Student: A lone histidine sits on a strand in the binding site of this target, the YcgL domain-containing protein D6717_12510 from Gammaproteobacteria. The binder is a nanobody, numbered sequentially along its chain.

Target: MQCYVYRSSRKADTYVYLPRKDDFSDIPEELMRILGRLEFALEFELTPERRLAQEDPQQVLRSLEERGFHLQMPPQNEAPL

Starting nanobody: QVQLVESGGGLVQAGDSLRLSCAASGRTSSTKYAGWFRQALGKEREFVAVINWSGGSTYYTDSVKGRFTISRDNAKNTVYLQMNSLKPEDTAVYYCARSVYNLGNLAGLLSLYNYWGQGTQVTVSS

A model of the two together, with the target as the first chain:
């Protein structure tokens, strides 16, 4: 499926994946306020085999199907410093 | 694709302890966060405690800090809430939930949890 990725203007390294370009209607309002303006970053074809840097492509597909969006936040900083 | 079942609720007196359990089945390997939420009669559901599944870090609402402890057991696919020094204001239906998102400081937002249990009643009499 075609996937549309948006960058949050307010939270560093935070992205939202959507199944339809510029359709933010499935994102909870509370989350939208936290993320601020969503800026289009890229689009790509998402398949279960697609390699993603930080996300599991199968989980992204499930989130898009079940909720209409997928949220990617930066990894938790629990690694040793 | 994840089913959650809470247990361990009941009627207790102020000062008592209870331990809630939340057993999960299904496709649980995608869990990034787990948590406990509660809803008192006539109130909105609120966050109580959350745990980052991989790192084990925890976060609590202020009214339960020092009294409640969330933990998880990967082998049993179970999340626990140890509730000590219970007060009448802790009376609520308690729900467990799981999220597939790496929530960070958003871990208290109910709308970001994908799977929910049906709830267990905790009643604390004075």
């Amino acid at each position: 499926m075609q996937c549309y990725v948006y960058r949050s203007s307010r939270k560093a390294d935070t992205y939202v994946y959507l199944p339809r370009k510029d359709d933010f209607s499935d994102i909870p309002e509370e989350l939208m306020r936290i993320l601020g303006r969503l800026e289009f970053a890229l689009e790509f074809e998402l398949t279960p085999e697609r390699r993603l840097a930080q996300e599991d492509p199968q989980q992204v597909l499930r989130s898009l199907e079940e909720r209409g969006f997928h949220l990617q936040m930066p990894p938790q900083n629990e690694a040793p410093l | 694709q994840v089913q959650l079942v809470e247990s361990g609720g009941g009627l207790v007196q102020a000062g008592d302890s209870l331990r809630l359990s939340c057993a999960a089945s299904g496709r649980t390997s995608s869990t990034k966060y787990a948590g406990w939420f509660r809803q008192a009669l006539g109130k909105e559901r609120e966050f109580v405690a959350v745990i980052n599944w991989s790192g084990g870090s925890t976060y609590y609402t202020d009214s339960v800090k020092g009294r409640f402890t969330i933990s998880r057991d990967n082998a049993k696919n179970t999340v626990y809430l140890q509730m000590n020094s219970l007060k009448p204001e802790d009376t609520a239906v308690y729900y467990c939930a799981r999220s597939v998102y790496n929530l960070g400081n958003l871990a208290g937002l109910l709308s970001l949890y994908n799977y929910w249990g049906q709830g267990t009643q905790v009643t604390v009499s004075s």

Tutor: That is the target's His70. All structures and binding outcomes here are computed estimates, and none has been measured.

Student: Is the nanobody's p.Tyr113Gln mutant worth pursuing for binding?

Tutor: No, it is predicted to bind far worse. Tyr113 in CDR3 only grazes the target's Arg67, so contacts don't explain this. Its ring may support the loop itself.

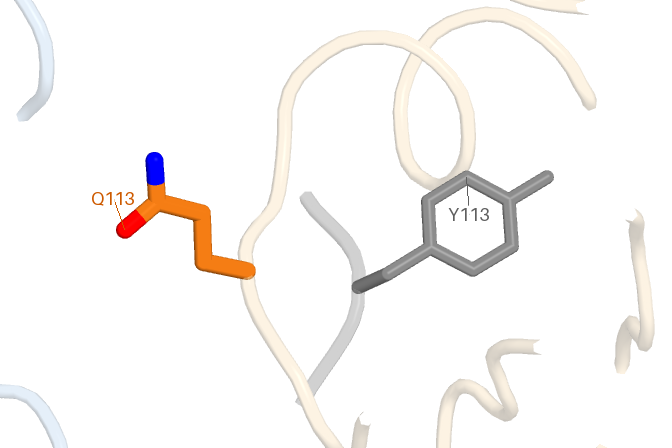
The p.Tyr113Gln site on the earlier pose, with the old side chain gray, the new orange and no target residue (blue in these close-ups) near enough to draw. Throughout, dashed lines are the polar contacts of just the one model drawn; the text counts only contacts that most of the models share.

Student: Does p.Tyr59Ser + p.Val100Phe disrupt association?

Tutor: Yes, predicted association weakens, with no reliable pose. The binder's Tyr59 has no stable contact, while Val100 rests against the target's Gln59. Phenylalanine may crowd that spot, though neither substitution is isolated.

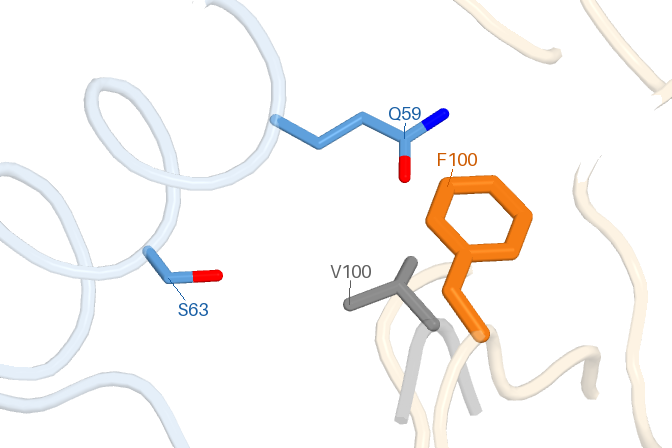
The p.Val100Phe substitution with target Gln59 and Ser63.

Student: Suppose p.Tyr101Glu + p.Tyr115Arg were present. Would this be a poorer binder?

Tutor: Yes, a poorer one in the prediction, with an uncertain pose. Tyr101 lies against target His70 and Leu71 and hydrogen-bonds to Phe69's backbone; Tyr115 bonds to target Glu66. Trading either CDR3 ring for a flexible, charged chain could be costly.

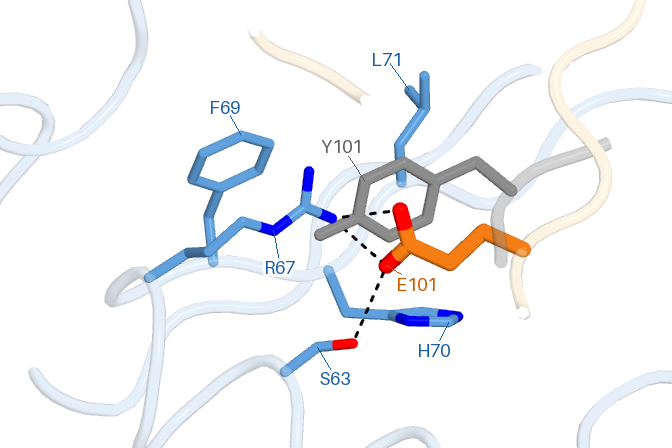
The p.Tyr101Glu substitution with target Arg67, Phe69, His70 and Leu71.

Student: Would p.Tyr33Thr + p.Trp53Leu bind less well than the current lead?

Tutor: No, it is expected to bind about as well. Neither position, in CDR1 and CDR2 respectively, touches the target consistently before or after. Hydrogen bonds to target Gln59 and Glu66 disappear elsewhere, and the starting design stays.

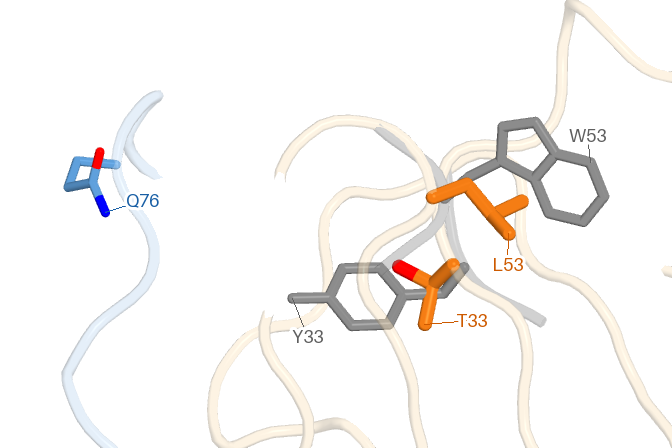
The p.Tyr33Thr + p.Trp53Leu substitutions with target Gln76.

Student: Is p.Tyr59Ser + p.Tyr101Trp worth pursuing?

Tutor: Yes, it is predicted to bind better and becomes the current lead. Trp101 gives up tyrosine's backbone bond but spreads across target Arg67, Phe69, His70 and Leu71, hydrogen-bonding to Ser63 and His70. The broader ring plausibly drives the gain, since the binder's Ser59 makes no lasting contact, but both substitutions carry forward together.

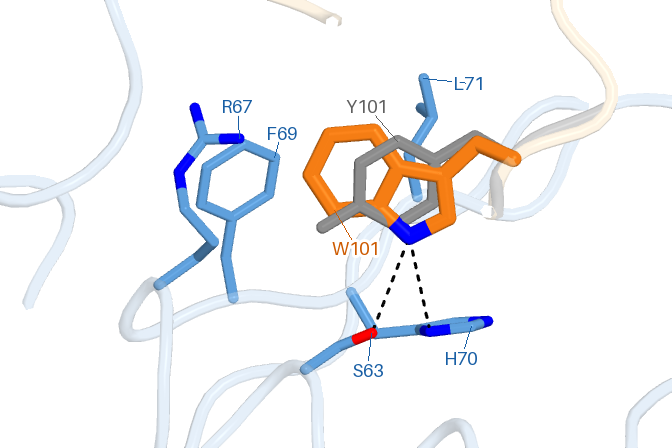
The p.Tyr101Trp substitution with target Ser63, Arg67, Phe69, His70 and Leu71.

Student: Does p.Leu103Gly + p.Leu106Met + p.Ser111Gly disrupt association?

Tutor: Yes, severely, and the model finds no dependable pose. In the current lead, Leu103 brushes target Met73, Leu106 nestles against Lys11, Ile34 and Met73, and Ser111 meets Pro28 while its backbone bonds to Arg67. Two glycines may loosen CDR3, or methionine may fit poorly.

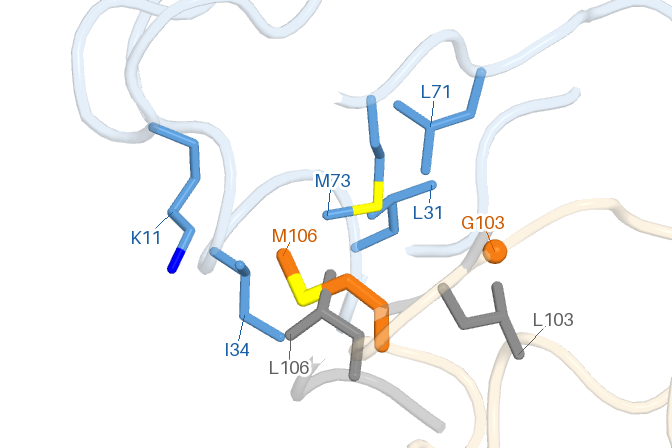
The p.Leu106Met and p.Leu103Gly substitutions with target Lys11, Ile34 and Met73.

Student: With p.Tyr33Asn + p.Trp53Leu + p.Ala107Val, would the binder be poorer?

Tutor: No, it is predicted to be better, and all three enter the current lead. Previously none of these positions held the target. Now Asn33 hydrogen-bonds to target Asn77 and Val107 presses against Asn77 and Pro80, while Leu53 stays unengaged.

The pose shifts, bringing the binder's Phe47 onto Pro80, Val50 onto Asn77 and Asn52 into a bond with Pro75's backbone. Some contacts go, including Trp101's bond to target Ser63. A better grip on the target's C-terminal tail seems to compensate, though no single substitution can take the credit.

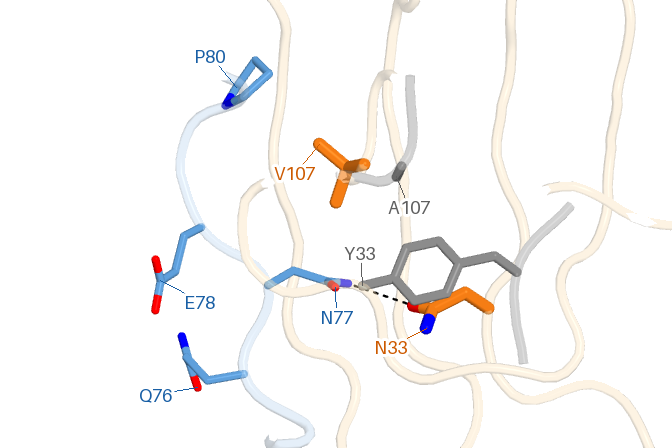
The p.Ala107Val and p.Tyr33Asn substitutions with target Asn77 and Pro80.

Student: Would p.Ser57Phe + p.Leu112Ile bind less well than the current lead?

Tutor: Yes, far less well by prediction, without a settled pose. Ser57 in CDR2 hydrogen-bonds to target Gln76 and Asn77, and Leu112 leans on Leu71. Phenylalanine lacks serine's hydroxyl and isoleucine branches closer to the backbone; either could spoil the fit.

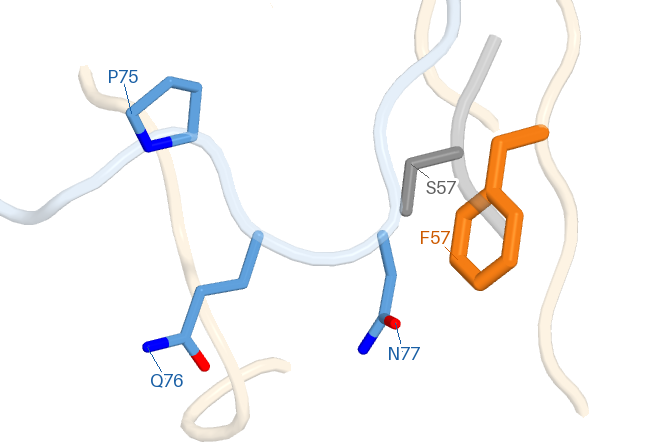
The p.Ser57Phe substitution with target Pro75, Gln76 and Asn77.

Student: Is p.Gly104Arg worth pursuing?

Tutor: No, computed binding is far worse and the pose is unresolved. Gly104 pairs backbone to backbone with target Glu78. Arginine might seem to suit that acid, but so close an approach probably leaves no room for it.

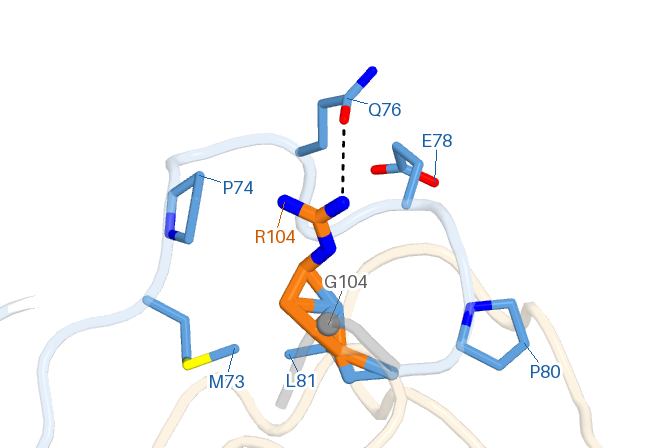
The p.Gly104Arg substitution with target Met73, Glu78 and Pro80.

Student: Does p.Val107Leu disrupt association?

Tutor: Yes, predicted association falls sharply, with no trustworthy pose. Valine fits against target Asn77 and Pro80. Leucine is also hydrophobic but reaches farther, perhaps pushing the tail away.

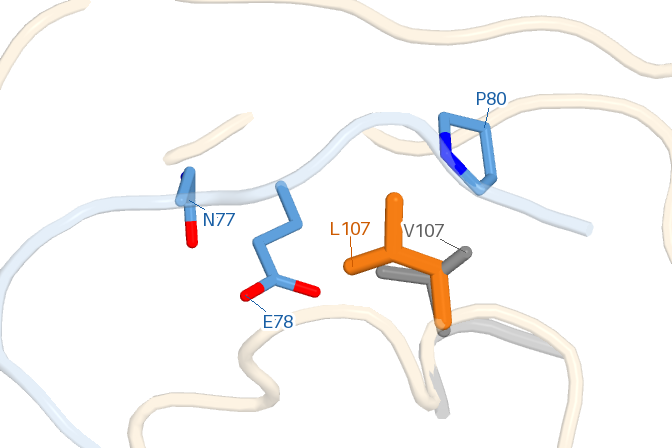
The p.Val107Leu substitution with target Asn77, Glu78 and Pro80.

Student: Suppose we had p.Ile51Gln + p.Leu106Val + p.Val107Pro. Is that a poorer binder?

Tutor: Yes, much poorer in the model, which cannot place it reliably. Ile51 only skims target Asn77, but Leu106 bridges Ile34, Met73 and Leu81. Valine may fall short there, and proline at 107 removes a backbone NH and constrains the loop. Their effects can't be separated.

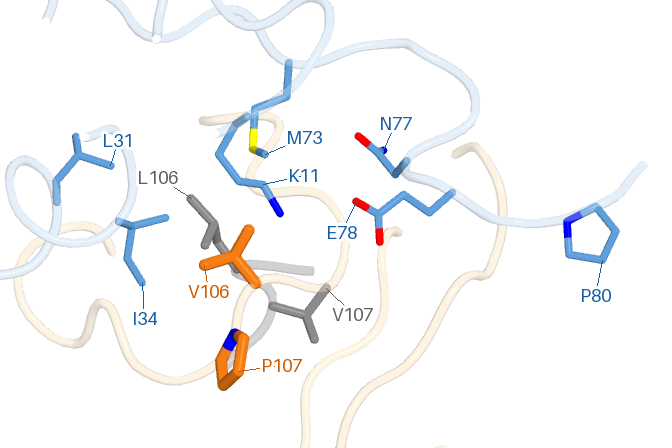
The p.Leu106Val and p.Val107Pro substitutions with target Ile34, Met73, Asn77 and Pro80.

Student: Would p.Val107Phe bind less well than the current lead?

Tutor: Yes, it is expected to bind far less well, with no clear pose. Like leucine, the ring probably overfills valine's space beside target Asn77 and Pro80.

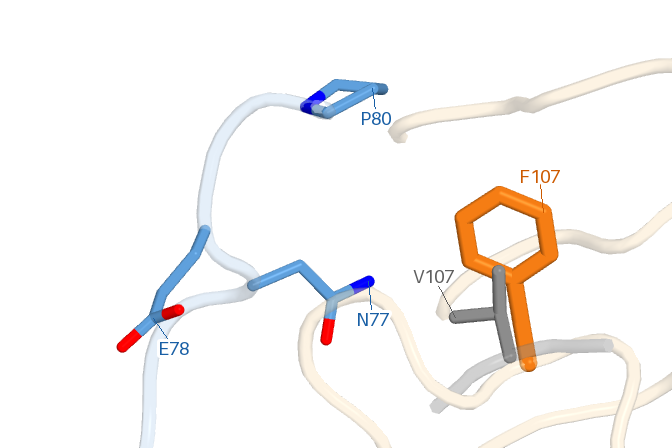
The p.Val107Phe substitution with target Asn77, Glu78 and Pro80.

Student: Is p.Ser57Arg worth pursuing?

Tutor: No, predicted binding is far worse. Serine's bonds to target Gln76 and Asn77 give way to a contact with Ala79. The pose moves, and the binder's Asn33, Phe47 and Val50 lose their hold on the tail. Together with the phenylalanine mutant, this suggests position 57 needs to stay small.

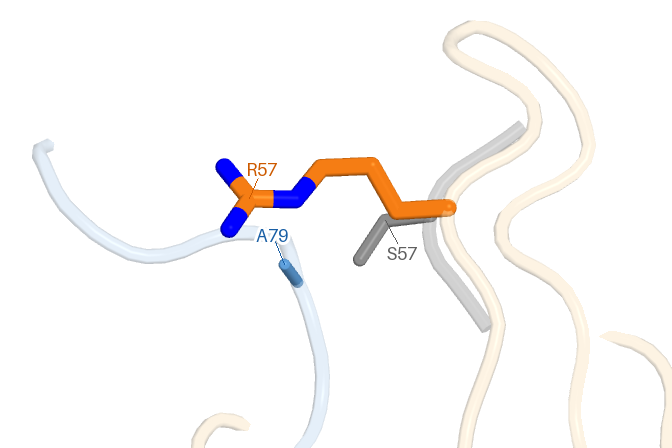
The p.Ser57Arg substitution with target Ala79, the old binder laid onto the new pose.

Student: Does p.Ser111Thr disrupt association?

Tutor: No, association is predicted to improve, making this the current lead. Threonine keeps serine's contact with target Pro28 and restores the backbone bond to Arg67 seen in earlier designs. Its extra methyl may steady this part of CDR3.

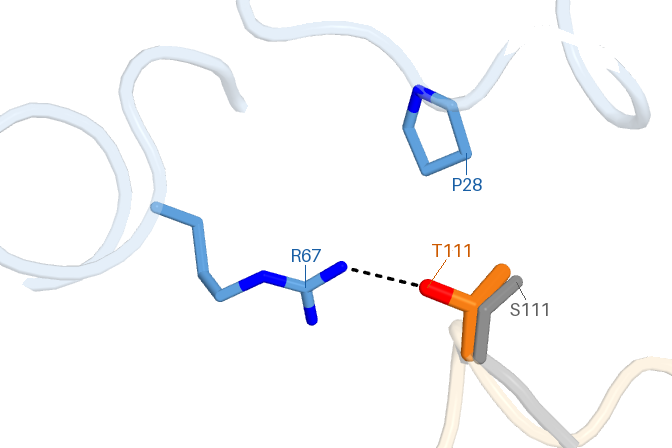
The p.Ser111Thr substitution with target Pro28 and Arg67.

Student: Would p.Lys32Glu + p.Asn105Phe make a poorer binder?

Tutor: Yes, a far poorer one computationally, with no convincing pose. Asn105 hydrogen-bonds to target Lys11 and pairs backbones with Leu81; phenylalanine's side chain cannot hydrogen-bond that way. Lys32 hardly reaches target Glu55, but reversing its charge could add repulsion.

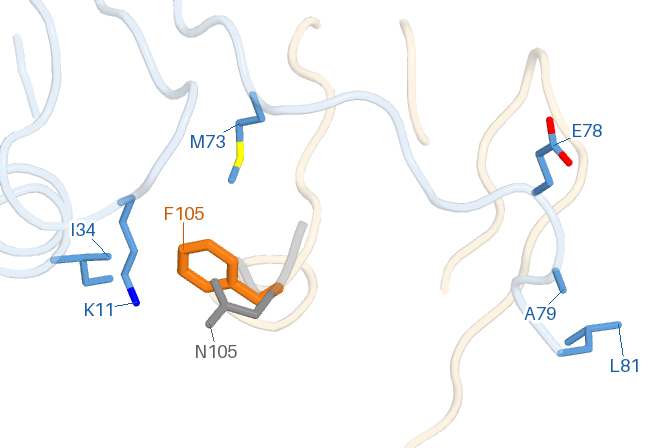
The p.Asn105Phe substitution with target Lys11, Glu78 and Leu81.

Student: Would p.Asn102Asp bind less well than the current lead?

Tutor: Yes, far less well in the prediction, and its placement is uncertain. Asn102 bonds to target Met73's backbone and lies along Pro74 and Pro75. Aspartate keeps the shape but swaps a hydrogen-bond donor for a charge, probably unwelcome on this nonpolar stretch.

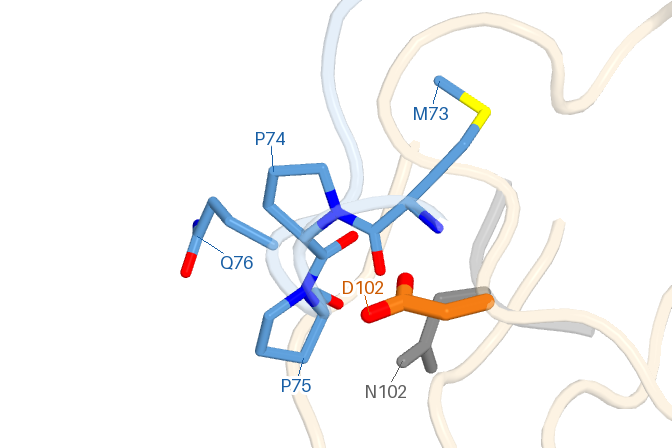
The p.Asn102Asp substitution on the earlier pose, with target Met73, Pro74 and Pro75.

Student: Which design is best overall, and what does this target want?

Tutor: The best carries p.Tyr33Asn + p.Trp53Leu + p.Tyr59Ser + p.Tyr101Trp + p.Ala107Val + p.Ser111Thr. It is predicted to bind far better than the start, with a confidently modelled interface.

Final nanobody: QVQLVESGGGLVQAGDSLRLSCAASGRTSSTKNAGWFRQALGKEREFVAVINLSGGSTSYTDSVKGRFTISRDNAKNTVYLQMNSLKPEDTAVYYCARSVWNLGNLVGLLTLYNYWGQGTQVTVSS

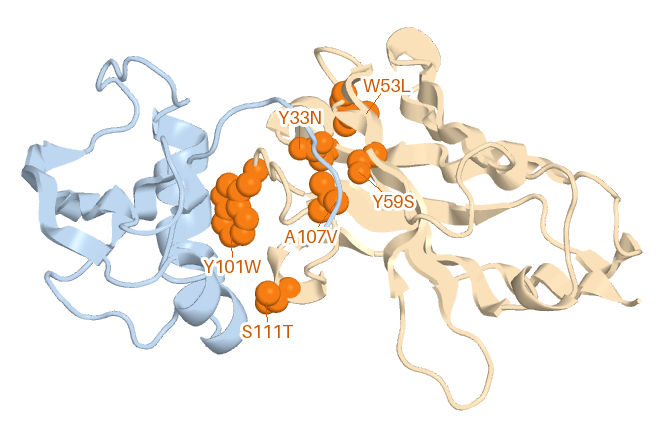
The final complex, target pale blue and binder pale orange, with side chains that differ from the start as orange spheres.

Tutor: The predictions favor a broad aromatic at binder position 101 over the target's His70 strand, leucines at 106, 109 and 112 against its hydrophobic patch, and threonine at 111 beside its Pro28.

Along the target's tail, they favor compact binder residues: neutral asparagines at 33, 102 and 105, serines at 57 and 59, glycine at 104 and valine at 107. They argue against bulk at 57, 104 or 107, a negative charge at 102, and replacing Tyr113 with glutamine, however slight its contact appears.